# Changing a nanobody against a Csx3 family protein

The target was a CRISPR-associated protein of the Csx3 family: MKEDVLFELEEKEKYTILSFRMEKNLVPSALYNLSPPNVNTRKGLILNGRGPIWLYAFLVHFYHPTPFLAVYDPRVGAVVIASHVPEFRPGDVLDIYLGEG

The starting nanobody, numbered sequentially rather than by an antibody scheme: EVQLVESGGGVVQPGRSLRLSCAASGFSLDLFSMHWVRQAPGKGLEWIGNIRYKDKTNYNPSLKSLVTISRDDSTNTLYLQMNSLRAEDTAIYYCARSTISYSRDISNMQYWGKGTLVTVSS

Co-folded model of the target and the binder:
């Protein structure tokens, strides 16, 4: 069976990038079986992908235990949404470029 | 806490070169767009340039041939090299961390150093 959401991890020195994409429009019941990948919980996480608002909310909640969590916006950078470490706070923007994805 | 401390200012003769430093603490400067900005006596703030992702640099076109921005991630230090200094380069020089990587807009500078004074005088 095809997976509804395709994930790709890229672990970097100071953070991990979790990229995701969907081949077709996603319906909310896809969350019933969604199993996002495990990540290195000692590094902050950057979410990179196109998806519905409720998928982003689900992933942000799912990965909340990471040291910081950011969402990549190609027009802005990686916007920190949550942080458990003093180096970052919500609203900080990491200067990275991951494409327009 | 985020801190930026500039150093290397002083009195220099016209035509000479000067290198300014900005020591960063409380964050890794290679994860942010870092900027140099100056303010001449009685003038507004003037953006000099930035260094960003993969050490890409952008400069104020009027200063491009006279300045070079670099950073050393191992010492968490930002640099401004200025050449062929002129009396109009007399200013307080600031380093700053921005919230948006491309912006030359000074209103997007989130954290500032206290500045270092450069006086170009005969």
């Amino acid at each position: 069976m095809k997976e509804d959401v395709l994930f790709e991890l890229e672990e970097k020195e100071k953070y991990t990038i979790l990229s995701f994409r969907m081949e077709k429009n996603l319906v909310p019941s896809a969350l019933y079986n969604l199993s996002p990948p495990n990540v290195n919980t000692r590094k902050g996480l950057i979410l990179n992908g196109r998806g519905p608002i409720w998928l982003y909310a689900f992933l942000v909640h799912f990965y909340h235990p990471t040291p910081f969590l950011a969402v990549y916006d190609p027009r802005v950078g990686a916007v920190v949404i949550a942080s458990h470490v003093p180096e970052f706070r919500p609203g900080d923007v990491l200067d990275i470029y991951l494409g327009e994805g | 806490e985020v801190q930026l401390v500039e150093s290397g200012g002083g009195v220099v003769q016209p035509g000479r070169s000067l290198r300014l430093s900005c020591a960063a603490s409380g964050f890794s400067l290679d994860l942010f767009s870092m900027h140099w900005v100056r303010q001449a006596p009685g003038k507004g703030l003037e953006w000099i340039g930035n260094i960003r992702y993969k050490d890409k640099t952008n400069y104020n076109p009027s200063l491009k041939s006279l300045v070079t921005i670099s950073r050393d991630d191992s010492t968490n230090t930002l640099y401004l090299q200025m050449n062929s200094l002129r009396a109009e380069d007399t200013a307080i020089y600031y380093c700053a961390r921005s919230t948006i990587s491309y912006s030359r807009d000074i209103s997007n500078m989130q954290y500032w150093g206290k500045g270092t004074l450069v006086t170009v005088s005969s």

All structures and binding changes described here were predicted by computer, not observed in an experiment.

## Valine in place of Thr99

With valine in place of Thr99 in the binder's CDR3 loop, the target was predicted to be engaged about as well as by the starting design, which remained the incumbent, or best design so far. The change swapped a hydroxyl for a methyl group, but both side chains only grazed the target's Val93.

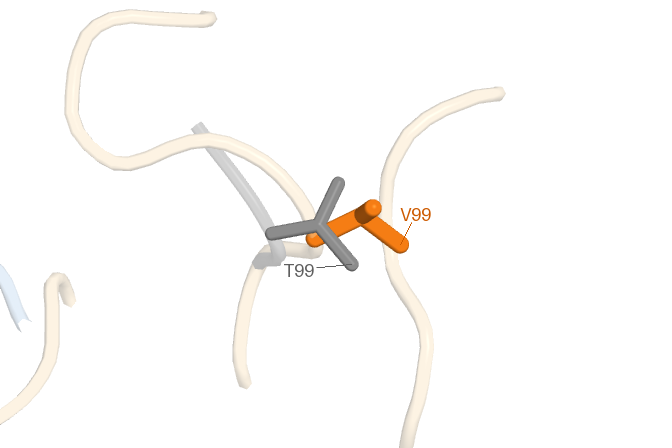
Valine in place of Thr99, with no target residue near enough to draw; close-ups show old side chains in gray, new ones in orange and target residues in blue. Here and below, any dashes link polar atoms that lie close in one sampled model; some don't hold up in repeat predictions, and the text doesn't count them.

## Histidines in place of Ser33 and Ser101, tyrosine in place of Arg52

A variant with histidines in place of Ser33 (CDR1) and Ser101 (CDR3), plus tyrosine in place of Arg52 (CDR2), was predicted to associate far less readily than the incumbent. All three original residues had rested against the target's Asp95, and the variant could not be placed reliably. Crowding or the lost positive charge may have hurt, but no single change could be blamed.

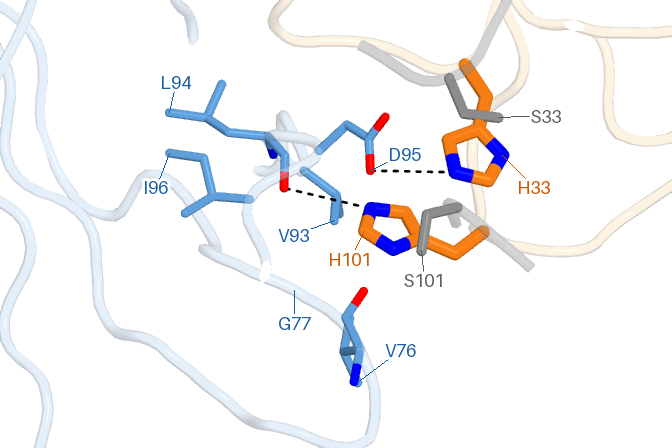
Histidines in place of Ser33 and Ser101, with target residues including Val76, Val93 and Asp95.

## Threonine in place of Ser33

When threonine was put in place of Ser33, predicted binding went down. Serine had sat against the target's Asp95, whereas the variant had no dependable binding position. Threonine adds just one methyl group, which suggested there was little room to spare here.

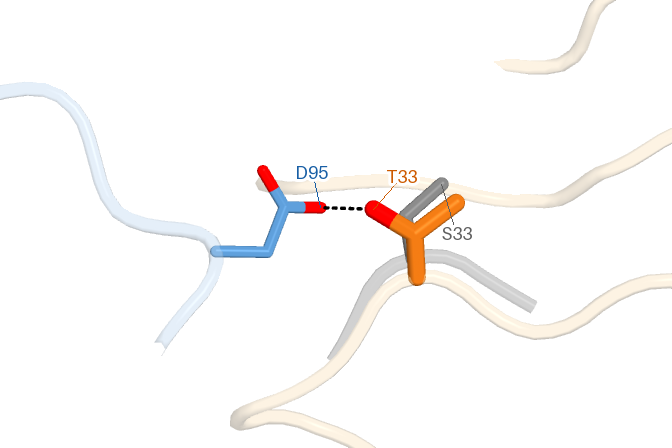
Threonine in place of Ser33, beside the target's Asp95.

## Histidine in place of Ser33, leucine in place of Tyr53, phenylalanine in place of Thr99

Between the incumbent and a variant with histidine in place of Ser33, leucine in place of Tyr53 and phenylalanine in place of Thr99, the better predicted binder was the incumbent, by far. Tyr53 in CDR2 had lain along the target's Asp95, Ile96 and Tyr97, making a backbone hydrogen bond to Asp95. Removing that ring while enlarging two other side chains may have spoiled the fit, though the modelled complex was too uncertain to tell.

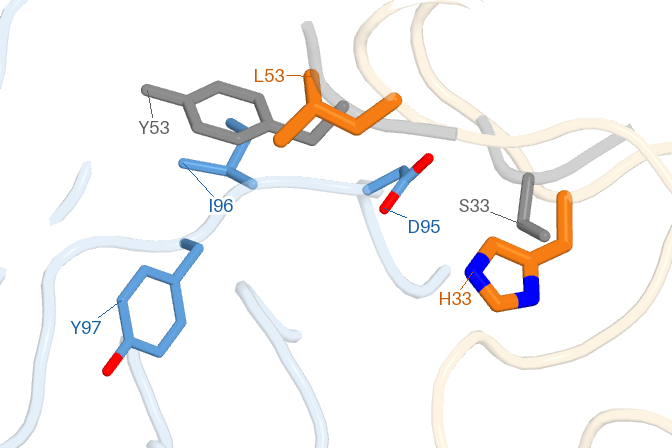
Leucine in place of Tyr53 and histidine in place of Ser33, with the target's Asp95, Ile96 and Tyr97.

## Lysine in place of Arg97

With lysine in place of Arg97 in CDR3, the binder's computed hold was essentially unchanged. Arginine's salt bridge with the target's Asp92 gave way to a hydrogen bond from lysine to the target backbone at Glu87. Packing was gained and lost elsewhere, and the binder's Thr99 formed a backbone hydrogen bond with the target's Val93. These shifts may have cancelled out, and arginine stayed.

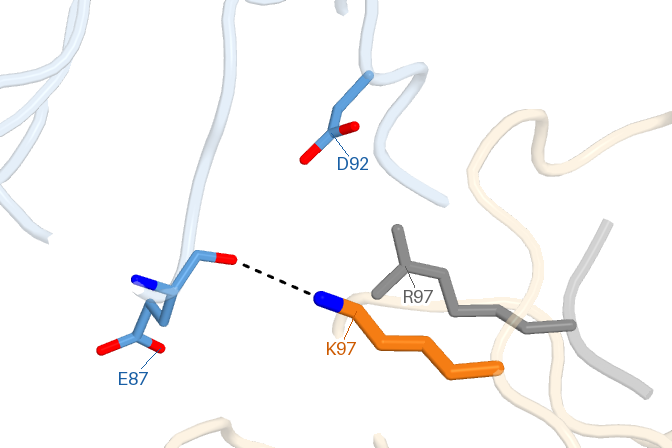
Lysine in place of Arg97, with the target's Glu87 and Asp92.

## Isoleucine in place of Thr99

With isoleucine in place of Thr99, the target was engaged about as well as by the incumbent in the prediction. The larger side chain still only brushed the target's Val93. The binder's Ser28 and Tyr53 picked up contacts with the target's Lys14 and Tyr97 backbone, respectively, without evident benefit, and the change was not kept.

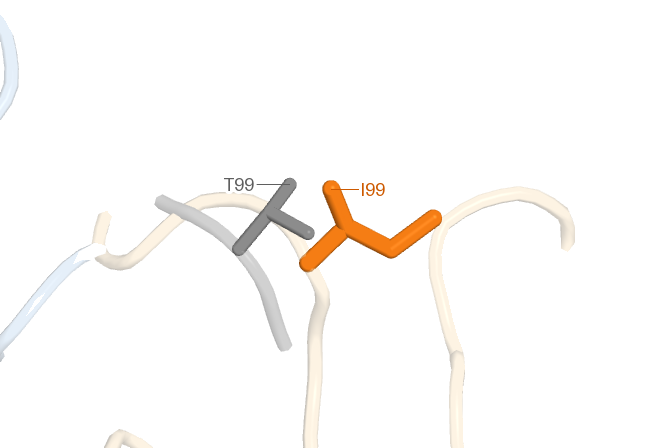
Isoleucine in place of Thr99, with no target residue close enough to show.

## Proline in place of Ser101

The variant with proline in place of Ser101 was predicted to associate far more readily, and it became the incumbent. Serine had leaned on the target's Asp95 alone, while proline also reached Val93. Elsewhere, the binder's Ser28 settled against the target's Lys14, and Ser33 eased away from Asp95. Proline's nonpolar ring plausibly suited the valine, and by restricting the backbone it may also have steadied CDR3 in its binding shape.

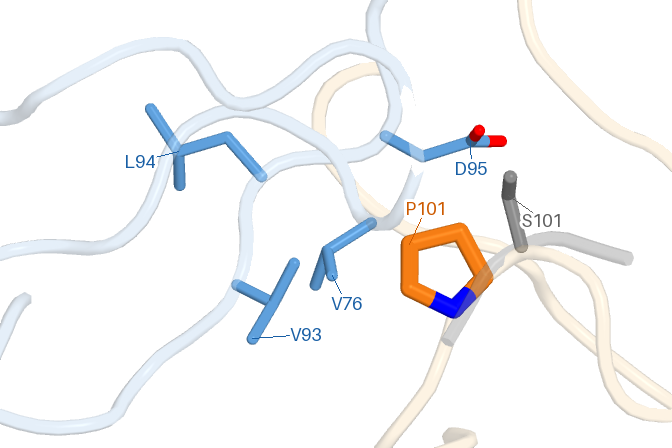
Proline in place of Ser101, with the target's Val76, Val93, Leu94 and Asp95.

## Alanine in place of Ser33

When alanine was put in place of Ser33, predicted binding went up, and the change joined Pro101 in the incumbent. Both residues made only glancing contact with the target's Asp95, so contacts did not explain the gain. Taken with the threonine result, it suggested a cramped spot that favored a small side chain and had no need for a hydroxyl.

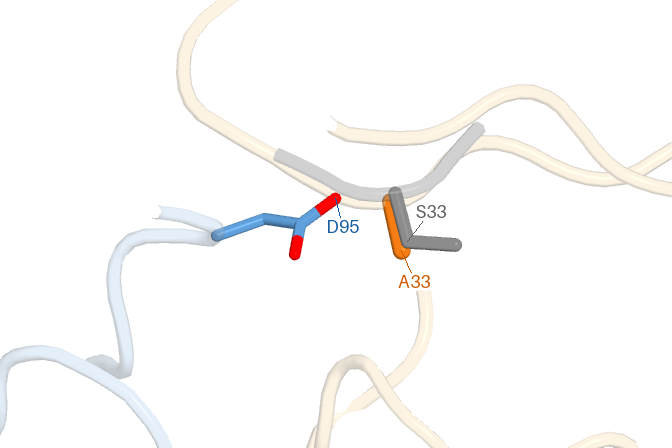
Alanine in place of Ser33, beside the target's Asp95.

## Methionine in place of Tyr111

Of the incumbent and the variant with methionine in place of Tyr111, the incumbent was the better predicted binder. This CDR3 tyrosine had just skimmed the target's Arg89, and methionine made no lasting contact, although the binder's Ala33 now rested on the target's Asp95. So faint a lost contact hardly explained the result; the ring may have helped support its own loop.

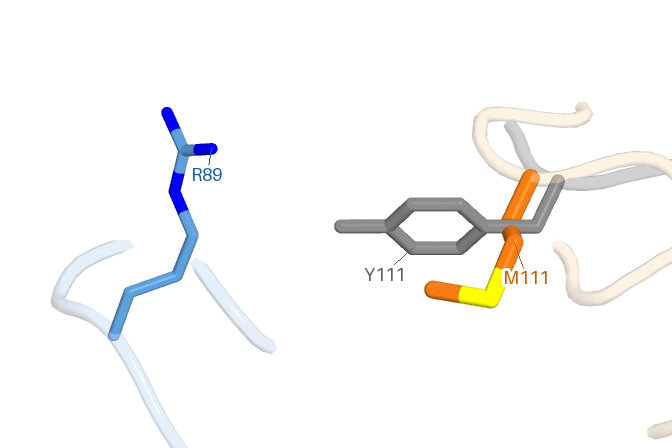
Methionine in place of Tyr111, near the target's Arg89.

## Glutamate in place of Leu31, histidine in place of Ala33, aspartate in place of Tyr102

With glutamate in place of Leu31, histidine in place of Ala33 and aspartate in place of Tyr102, the modelled hold loosened greatly. Leu31 in CDR1 had nestled against the target's Lys14, Tyr15 and Phe88 and shared a backbone hydrogen bond with Asp95, while Tyr102 in CDR3 had covered the target's Val76. No trustworthy complex emerged for the variant. Charges at two packing positions and bulk at position 33 were all plausible causes.

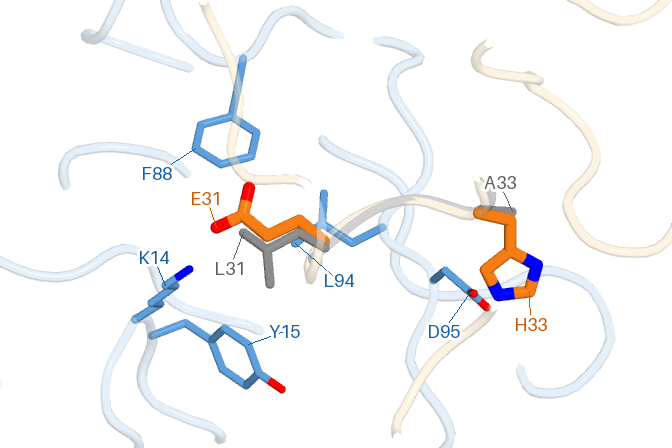
Glutamate in place of Leu31 and histidine in place of Ala33, laid onto the incumbent's pose beside the target's Lys14, Tyr15, Phe88, Leu94 and Asp95.

## Lysine in place of Arg97, alongside Ala33 and Pro101

With lysine in place of Arg97 in this background, the target was predicted to be engaged far worse than by the incumbent. The salt bridge with the target's Asp92 dwindled to a marginal touch. Unlike in the starting design, no new contacts appeared, which may be why a previously tolerated change now cost so much.

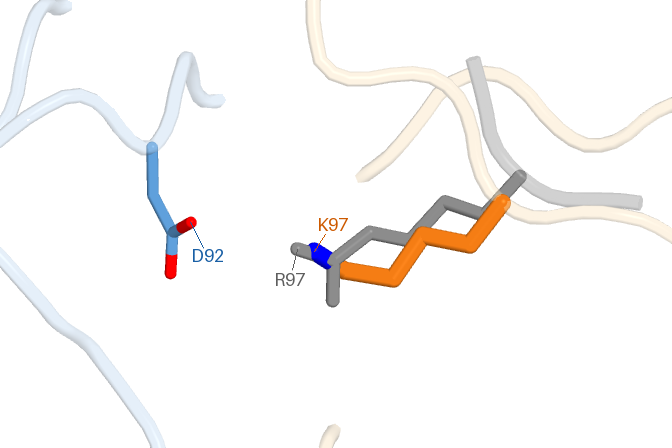
Lysine in place of Arg97, beside the target's Asp92.

## Proline in place of Ser28, glutamate in place of Lys54, isoleucine in place of Lys56

A variant with proline in place of Ser28, glutamate in place of Lys54 and isoleucine in place of Lys56 was predicted to associate more readily, and all three changes entered the incumbent. In CDR1, Ser28 had only grazed the target's Lys14, whereas proline lay against its Glu87 and Phe88. The binder's Phe32 also gained contact with the target's Asp92.

Positions 54 and 56 in CDR2 had no consistent target contact before or after. Proline offered the most visible explanation, but the other changes altered the binder's charge, so the credit belonged to the group.

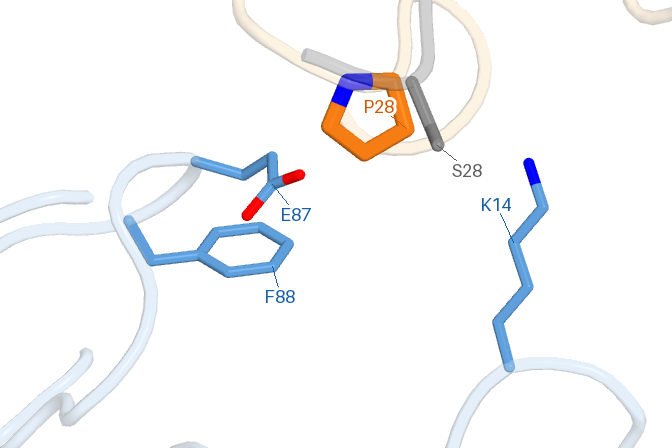
Proline in place of Ser28, with the target's Lys14, Glu87 and Phe88.

## Glutamine in place of Leu31

Putting glutamine in place of Leu31 sent predicted binding down. The backbone hydrogen bond with the target's Asp95 survived, but the packing against its Phe88 disappeared. A new salt bridge from the binder's Asp73 to the target's Lys14 apparently did not compensate. A polar amide was probably a poorer partner than leucine for the aromatic ring.

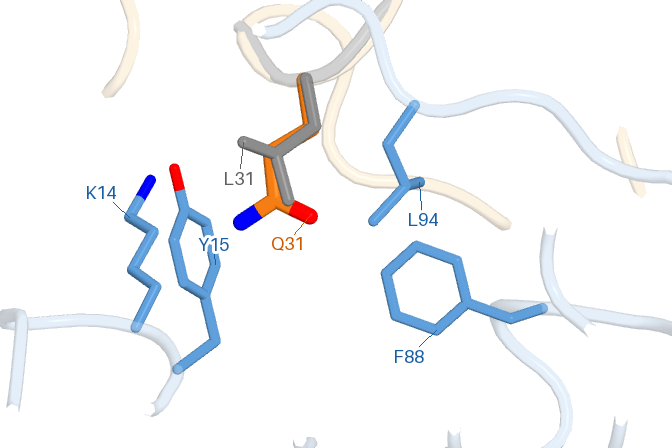
Glutamine in place of Leu31, with the target's Lys14, Tyr15, Phe88 and Leu94.

## Serine in place of Asp105

Of the incumbent and the variant with serine in place of Asp105, neither was clearly the better predicted binder. This CDR3 position had no persistent contact with the target in either form, so its charge seemed to matter little. Aspartate stayed.

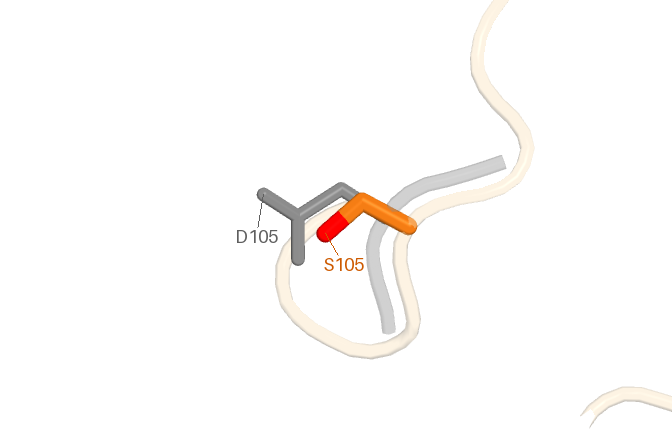
Serine in place of Asp105, with no target residue near enough to appear.

## Tyrosine in place of Arg52

With tyrosine in place of Arg52, the computed hold loosened sharply. In the incumbent, arginine both lay against the target's Asp95 and formed a salt bridge with it. Tyrosine preserved the packing but could not supply the charge. Made alone this time, the change pointed to the charge pair as the important part of that contact.

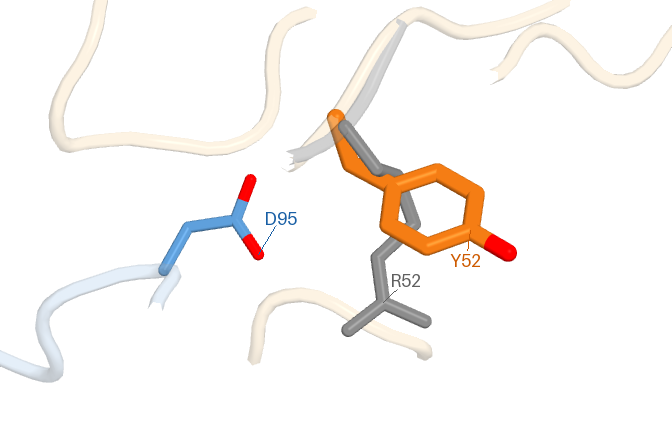
Tyrosine in place of Arg52, beside the target's Asp95.

## Leucine in place of Thr99

With leucine in place of Thr99, the target was expected to be engaged about as well as by the incumbent, which was retained. Leucine lightly touched the target's Gly91 as well as Val93, while the binder's Phe32 lost its packing against that valine. As with valine and isoleucine at this position, a greasier side chain found no substantial contact.

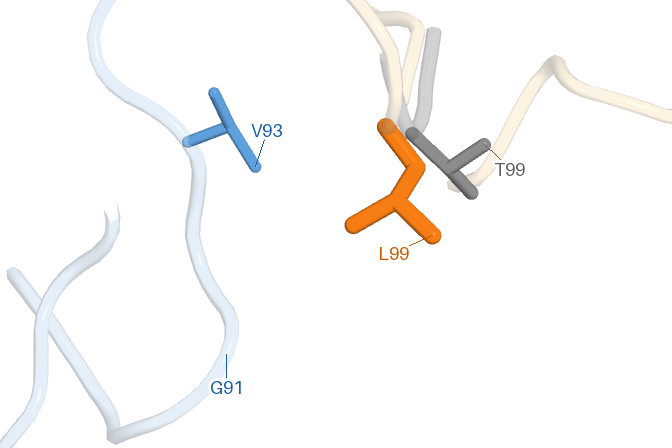
Leucine in place of Thr99, with the target's Gly91 and Val93.

## Lysine in place of Arg97, alongside Pro28, Glu54 and Ile56

Built on the updated incumbent, the variant with lysine in place of Arg97 was predicted to associate less readily. Here lysine did maintain the salt bridge with the target's Asp92, so the contacts alone did not account for the drop. Arginine's longer reach and broad, flat charged group may have made a better pairing with the carboxylate in this background.

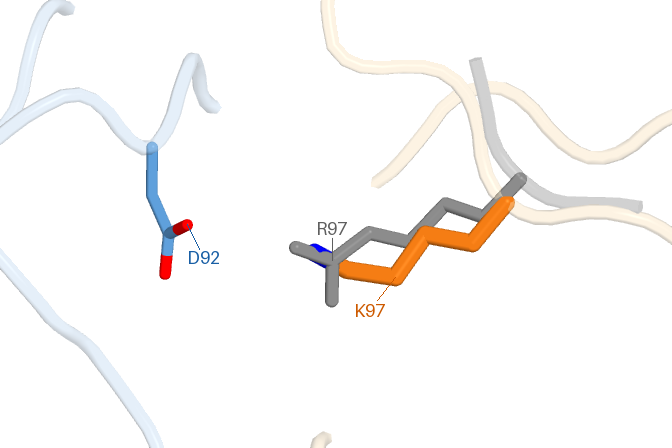
Lysine in place of Arg97, with the target's Asp92.

## Serine in place of Arg97

When serine was put in place of Arg97, predicted binding fell steeply. Short and uncharged, serine lost the salt bridge with the target's Asp92 and found no other stable contact. The binder's Phe32 also slipped off the target's Val93, suggesting that the loss disturbed nearby packing too.

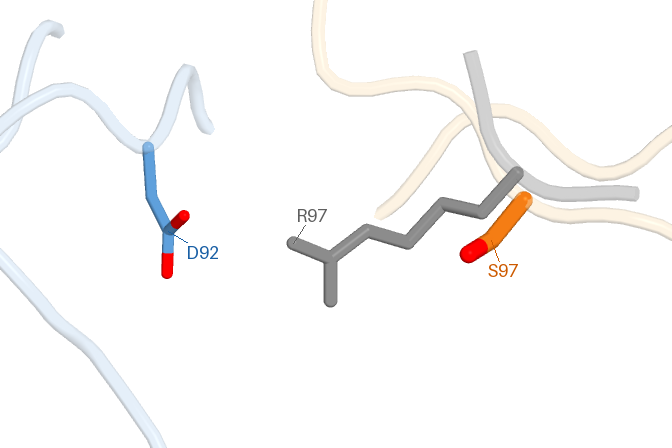
Serine in place of Arg97, with the target's Asp92.

## Valine in place of Thr99, tryptophan in place of Tyr102, threonine in place of Arg104

Between the incumbent and a variant with valine in place of Thr99, tryptophan in place of Tyr102 and threonine in place of Arg104, neither was predicted to bind clearly better, so the incumbent stood. Tyrosine's packing against the target's Val76 was exchanged for a hydrogen bond from tryptophan to the target backbone at Arg75, possibly an even trade. Position 99 still only skimmed the target's Val93, and position 104 made no regular contact either way.

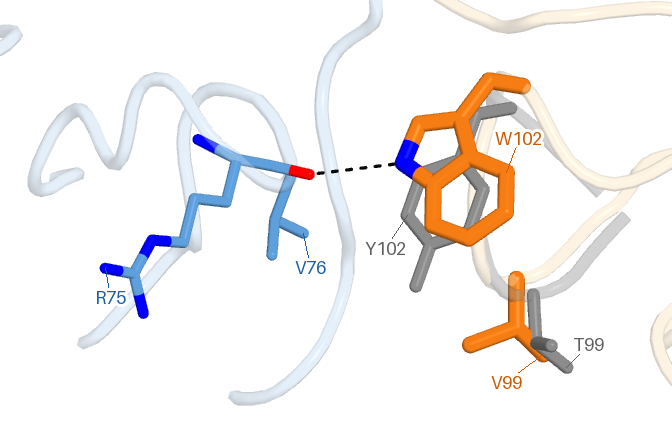
Tryptophan in place of Tyr102 and valine in place of Thr99, with the target's Arg75 and Val76.

## The resulting design and what the target wants

The best design carried Pro28, Ala33, Glu54, Ile56 and Pro101, and was predicted to bind far better than the starting nanobody, with a confidently modelled interface.

Its sequence: EVQLVESGGGVVQPGRSLRLSCAASGFPLDLFAMHWVRQAPGKGLEWIGNIRYEDITNYNPSLKSLVTISRDDSTNTLYLQMNSLRAEDTAIYYCARSTIPYSRDISNMQYWGKGTLVTVSS

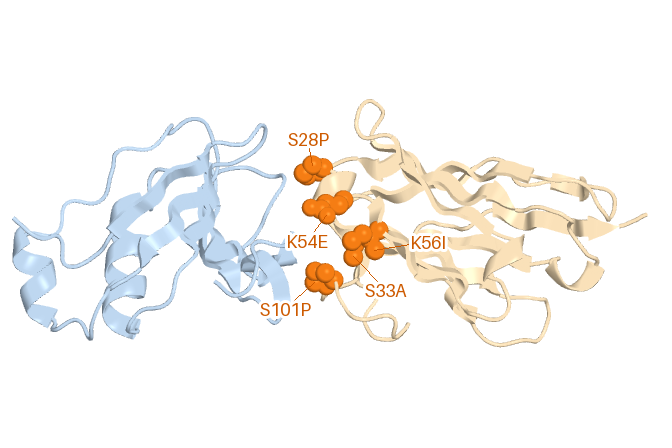
The whole final complex, with the target in pale blue, the binder in pale orange and side chains that differ from the start as orange spheres.

The predictions favored a binder that followed the target from Asp92 to Tyr97 and met both aspartates in that stretch with arginine: Arg97 for Asp92, and Arg52 for Asp95. The binder's Asp30 added a salt bridge to the target's Lys14, though it was never varied.

Around those charges, they favored nonpolar and aromatic packing. The binder's Pro28, Leu31 and Phe32 gathered at the target's Phe88, Tyr53 lay along target residues 95 to 97, and Tyr102 covered the target's Val76. Backbone hydrogen bonds tied Leu31 and Tyr53 to the target's Asp95. The clearest individual gains came from a compact, rigid proline at binder position 101 and a small alanine at 33.

The predictions argued against enlarging binder position 33, making 31 polar, removing the charge at 52 or 97, or trading Tyr111 for methionine. Even lysine at 97 was tolerated only in the starting design. Aliphatic changes at 99 and serine at 105, where the binder made little or no contact with the target, offered no predicted advantage.